Engineer: What surface does this minibinder cover on its target, a bacterial aminotransferase class I/class II domain-containing protein?

Target: MSAAAIAIGTAAYRDRDWISRMRLRLTAEAVSLDTVLSEAGLRPIGACPLFRLVETDNAQALFETLAARAILTRPFIENPRWLRFGLPADENAFVRLKEALVHG

Starting binder: SDEERRRAAEEFVERVGALVSDPEEREKIKRILREAGPERVWEALAGAFIPPSGEPPPLEEKIQKTAVVLRHAIKHQ

Structure prediction before any mutation:
């Protein structure tokens, strides 16, 4: 199956086994994100494997620190203690996030 | 216009690829996006892997999530 057909199959739910396997792989990668955040003293929560929510008094400062290193997070107007982290795309992005959280 | 849409689509492809370090994976992802169309790919991935939301996601979130899912799709074919 071509890479384009895999993307279309995902969209149309043509291969439910593939979608389930993909969710398992993404969930496994989300554990790595949980580890990185926990080692930085944060407490990640969330059911979706593509992001994690963190609640911290330092959410705005953390957002700005990460933005300065070109790492996108999502702050929330409705709750200034919330910051949502996206799952990094690859190992290099995980390393960059970990380093940014250590150095501030 | 059609020109603006084409330019925006190519920018999306380039920005998604830029999030992926491995050059071979990057080029495969770009090919998928060009062949299937970035908007079609996003709608497909959102339907399959992202909970419904009342607000459209910002462009930067679309780029990030597309990169993550496609990278795993090609790595675990």

Analyst: It covers a stretch of helices and the neighbouring strands and loops, with both hydrophobic and charged side chains. Every structure and outcome here comes from computational prediction rather than measurement.

Engineer: What does the binder mutation Lys65Phe do? Lys65, in helix 4, rests against target Phe51, near Arg84.

Analyst: Predicted binding is stronger, so this candidate becomes the incumbent, the design that further mutations build on. Phe65 packs against target Leu26 and Leu50. It probably helps both to cover these leucines and to remove a positive charge beside the arginine.

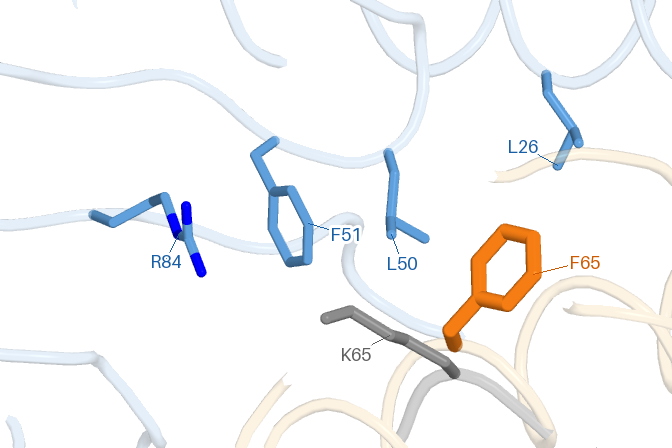
Lys65Phe, with the old side chain gray, the new one orange, and target Leu26, Leu50, Phe51 and Arg84 blue. Each close-up shows one of several predicted models, with close polar atoms joined by dashes; a bond that most other predictions lack is treated as absent in the text.

Engineer: And Phe12Leu/Val68Tyr? Phe12, in helix 1, has no consistent target contact, while Val68, in helix 4, touches target Leu87 and Ala89.

Analyst: Predicted affinity decreases sharply, and the binder cannot be placed reliably. Tyrosine may be too bulky here, but neither mutation is tested alone.

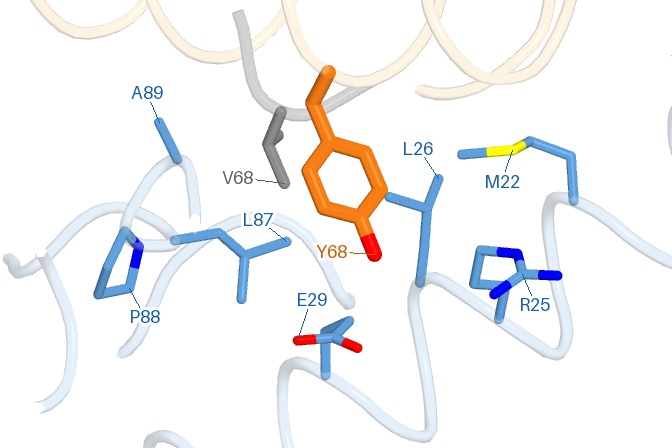
Val68Tyr with target Leu87, Pro88 and Ala89.

Engineer: What about Gln64Met? Gln64, in helix 4, hydrogen-bonds to the backbone of target Gly86 and Leu87.

Analyst: The modelled interaction gets weaker. Methionine touches target Leu72 and Gly86, but that packing apparently cannot replace the amide's hydrogen bonds.

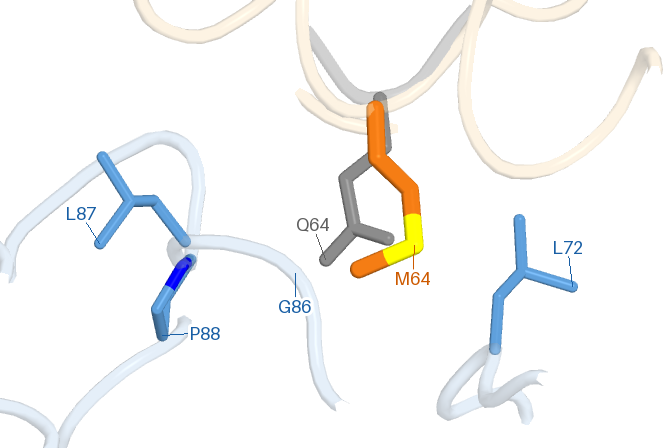
Gln64Met with target Leu72, Gly86 and Leu87.

Engineer: How does Gly54Glu/Pro57Ile fare, in the loop before helix 4? Gly54 has no regular partner, and Pro57 grazes target Phe51.

Analyst: Predicted binding is improved, and both mutations join the incumbent. Glu54 makes no lasting contact in this candidate and Ile57 only brushes target Leu50, so the contacts don't explain the gain.

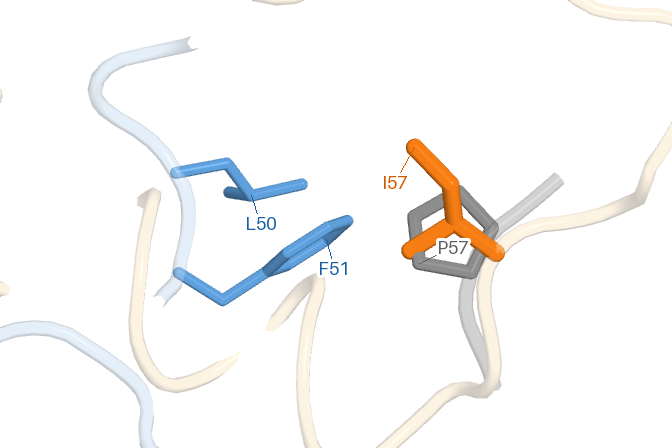
Pro57Ile with target Leu50 and Phe51.

Engineer: What happens with Ala44Lys, where helix 3 lightly touches target Ala12?

Analyst: Predicted binding is essentially unchanged, so the incumbent stays. Lysine skims target Ile8, Gly9 and Tyr13, probably too loosely to matter.

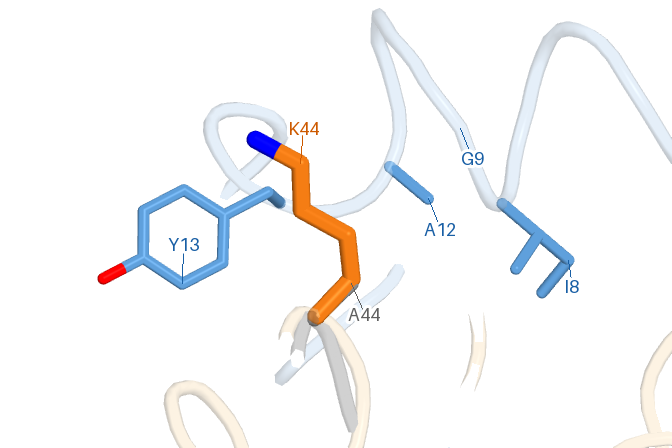
Ala44Lys with target Ile8, Gly9, Ala12 and Tyr13.

Engineer: And Val68Arg, replacing the valine against target Leu87 and Ala89?

Analyst: This is expected to be a much weaker binder. Arginine forms a salt bridge with target Glu29 and a hydrogen bond to the target's Pro49 backbone, but binder Ser21, Pro51 and Pro58 lose contacts. A large side chain here may shift the whole binder, which would also fit the tyrosine result.

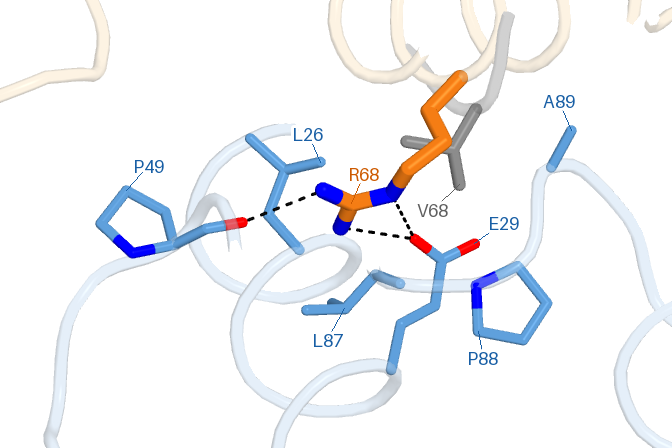
Val68Arg with target Glu29, Pro49, Leu87 and Ala89.

Engineer: What of Ser21Asp/Ile57Pro? Loop residue Ser21 hydrogen-bonds to target Asp90, and Ile57 brushes target Leu50.

Analyst: Predicted binding is reduced. Asp21 keeps the backbone hydrogen bond and bonds to target Asn92, but puts a negative charge beside Asp90. The restored proline meets target Phe51. Repulsion is plausible, though undoing Pro57Ile could also contribute.

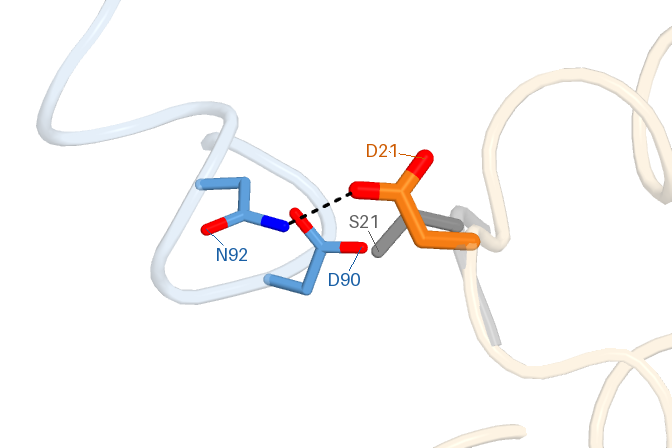
Ser21Asp with target Asp90 and Asn92.

Engineer: How about Glu61Gln? Glu61, in helix 4, lies against target Phe51 and Arg74 and forms a salt bridge with Arg84.

Analyst: Predicted affinity decreases. Glutamine still touches Phe51 and hydrogen-bonds to Arg84, which suggests that the negative charge itself matters beside these target arginines.

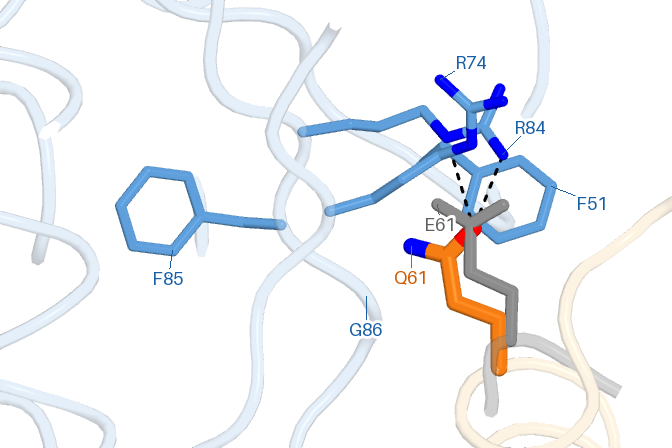
Glu61Gln with target Phe51, Arg74 and Arg84.

Engineer: And Ala73Asn? This helix 4 alanine just reaches target Ile8, Trp18 and Met22.

Analyst: The modelled interaction stays about the same, and the mutation is not kept. Asparagine packs against target Ile8 and hydrogen-bonds to Trp18, perhaps only repaying the cost of taking its amide out of water.

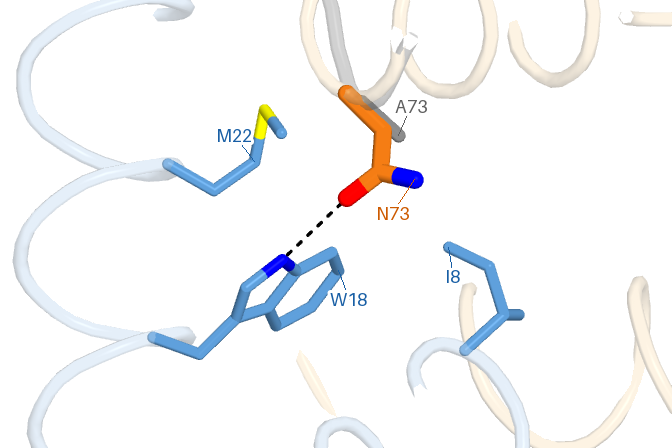
Ala73Asn with target Ile8, Trp18 and Met22.

Engineer: What does His72Gln do? His72, in helix 4, contacts target Met22 and Arg25 and hydrogen-bonds to Glu29.

Analyst: Predicted affinity increases, making this the incumbent. Glutamine sits against target Met22 and Glu29 without that hydrogen bond. Binder Phe65 gains contact with target Phe51 while some other packing is lost. The flexible side chain may let the helix settle better, but the contacts give no clear explanation.

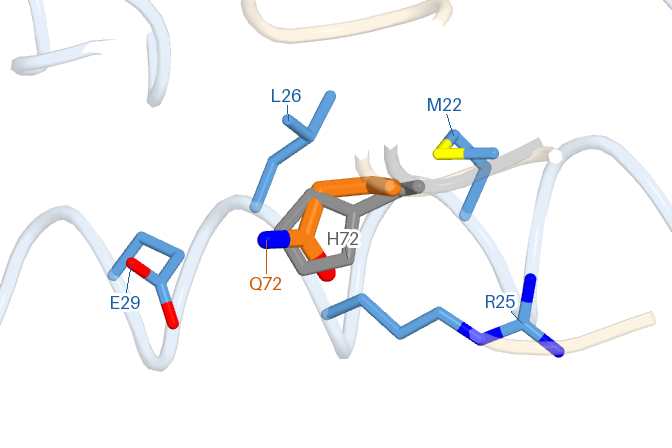
His72Gln with target Met22, Arg25 and Glu29.

Engineer: And Val20Ile/Pro51Tyr, both in loops? Val20 grazes target Ala89 and Asp90, and Pro51 rests on target Cys48.

Analyst: Predicted binding is far weaker. Both new residues keep the same partners, so contacts don't account for it. Losing proline's rigidity might disturb its loop, but the two effects cannot be separated.

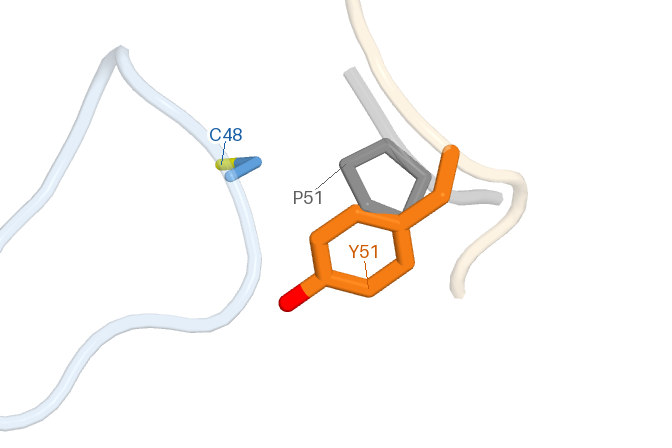
Pro51Tyr with target Cys48.

Engineer: What about Arg71Asn? Arg71, in helix 4, lies against target Asp90.

Analyst: The modelled interaction gets weaker. Asparagine hydrogen-bonds to the backbone of target Ala89, and binder Phe65 loses touch with target Phe51. A long, positive side chain probably suits the target's acidic Asp90 and Glu91 better.

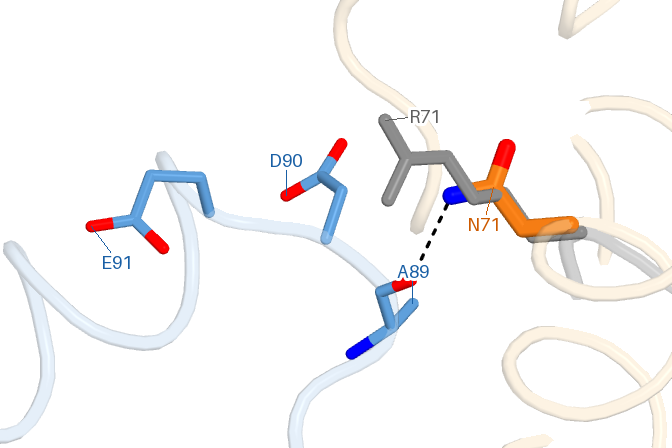
Arg71Asn with target Ala89, Asp90 and Glu91.

Engineer: How does Ile57Phe/Arg71Thr compare? In the incumbent, Ile57 just reaches target Arg84, and Arg71 meets target Asp90.

Analyst: It is expected to be a weaker binder. Phe57 packs against target Phe51 and Arg84, Thr71 only skims target Ala89, and binder Gln64 trades its usual backbone partners for target Leu72. Losing arginine may again be costly, though either mutation could be responsible.

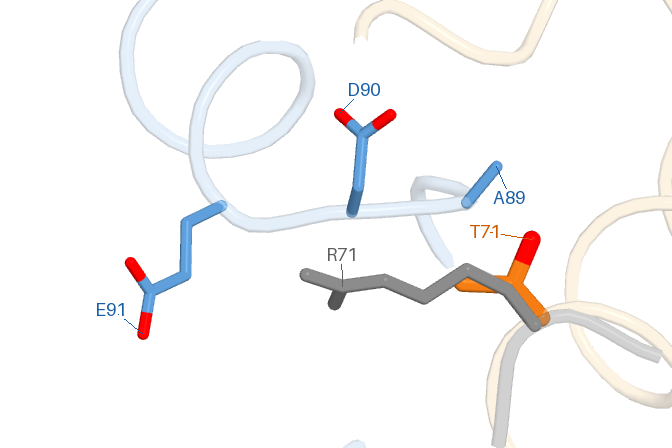
Arg71Thr with target Ala89, Asp90 and Glu91.

Engineer: And Gln77Ser, at the binder's C-terminus, where glutamine has no persistent target contact?

Analyst: Predicted affinity hardly moves, and the incumbent stands. Serine finds no stable partner either, which is probably why.

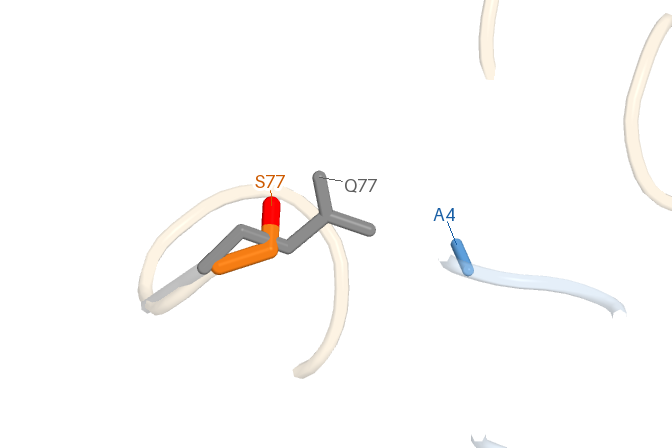
Gln77Ser with target Ala4.

Engineer: What happens with Glu61Gln/Arg71Ile? Glu61 now forms salt bridges with target Arg74 and Arg84, and Arg71 still touches target Asp90.

Analyst: Predicted binding is greatly reduced, with no dependable arrangement from which to read contacts. Removing complementary charges at both sites is a likely cause, consistent with the earlier losses at each position.

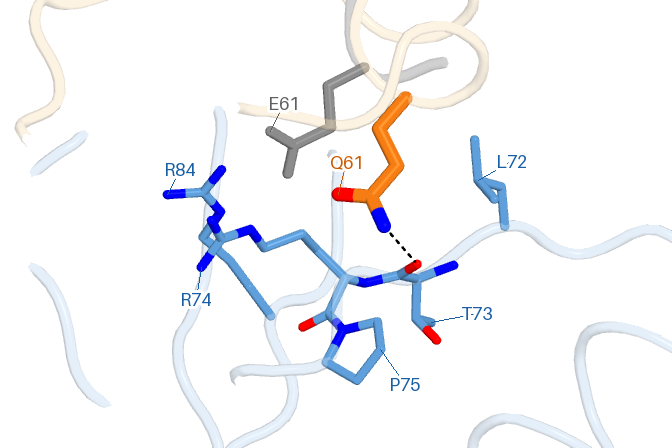
Glu61Gln with target Leu72, Arg74 and Arg84.

Engineer: And Leu19Ile/Glu35Pro? Leu19, in helix 1, brushes target Ala89 and Asp90, while Glu35, in helix 2, has no regular target partner.

Analyst: Predicted binding is about the same, so neither is carried forward. Ile19 keeps those faint contacts and Pro35 gains none, suggesting that both positions are peripheral.

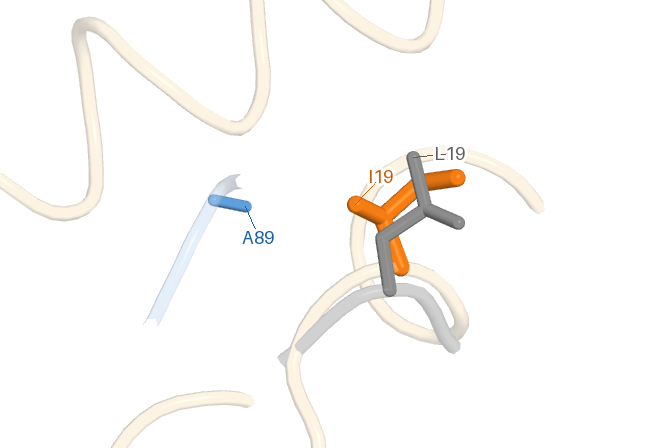
Leu19Ile with target Ala89.

Engineer: Which design comes out best overall?

Analyst: The one carrying Gly54Glu/Pro57Ile/Lys65Phe/His72Gln. Its predicted binding is far stronger than the starting design's, and its interface is modelled with confidence.

Final binder: SDEERRRAAEEFVERVGALVSDPEEREKIKRILREAGPERVWEALAGAFIPPSEEPIPLEEKIQFTAVVLRQAIKHQ

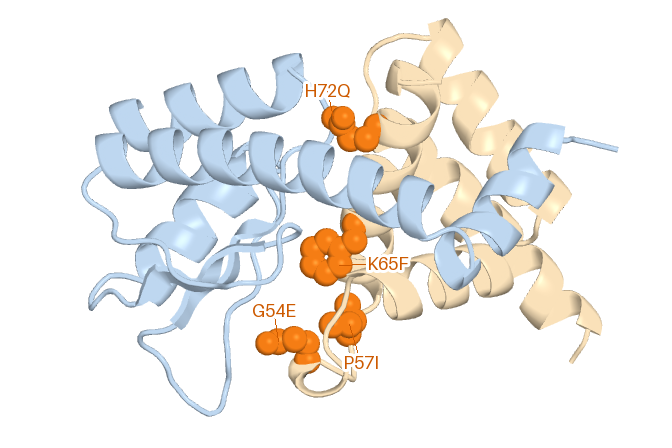
The final complex, with the target pale blue, the binder pale orange and the mutated side chains as orange spheres.

Engineer: So what does this target want from a binder?

Analyst: The predictions favor an interface centred on helix 4. They prefer a hydrophobic ring at binder position 65 against target Leu50 and Phe51, a compact valine at 68 against target Leu87 and Ala89, and glutamine over histidine at 72. Around these, they favor a negative charge at 61 for target Arg74 and Arg84, an amide at 64 for the target backbone, and arginine at 71 beside target Asp90.

Outside that helix, binder Phe49 lies against target Trp18, Ile19, Met22 and Leu26, though no candidate tests its importance. Binder Glu54 and Ile57 are favored as a pair, and in the final model Glu54 forms a salt bridge with target Arg84.

The predictions argue against lysine at binder position 65, bulk at 68, methionine at 64 and neutral replacements at 61 or 71. Less certainly, since the evidence comes from paired mutations, they disfavor an acid at 21 and losing the proline at 51.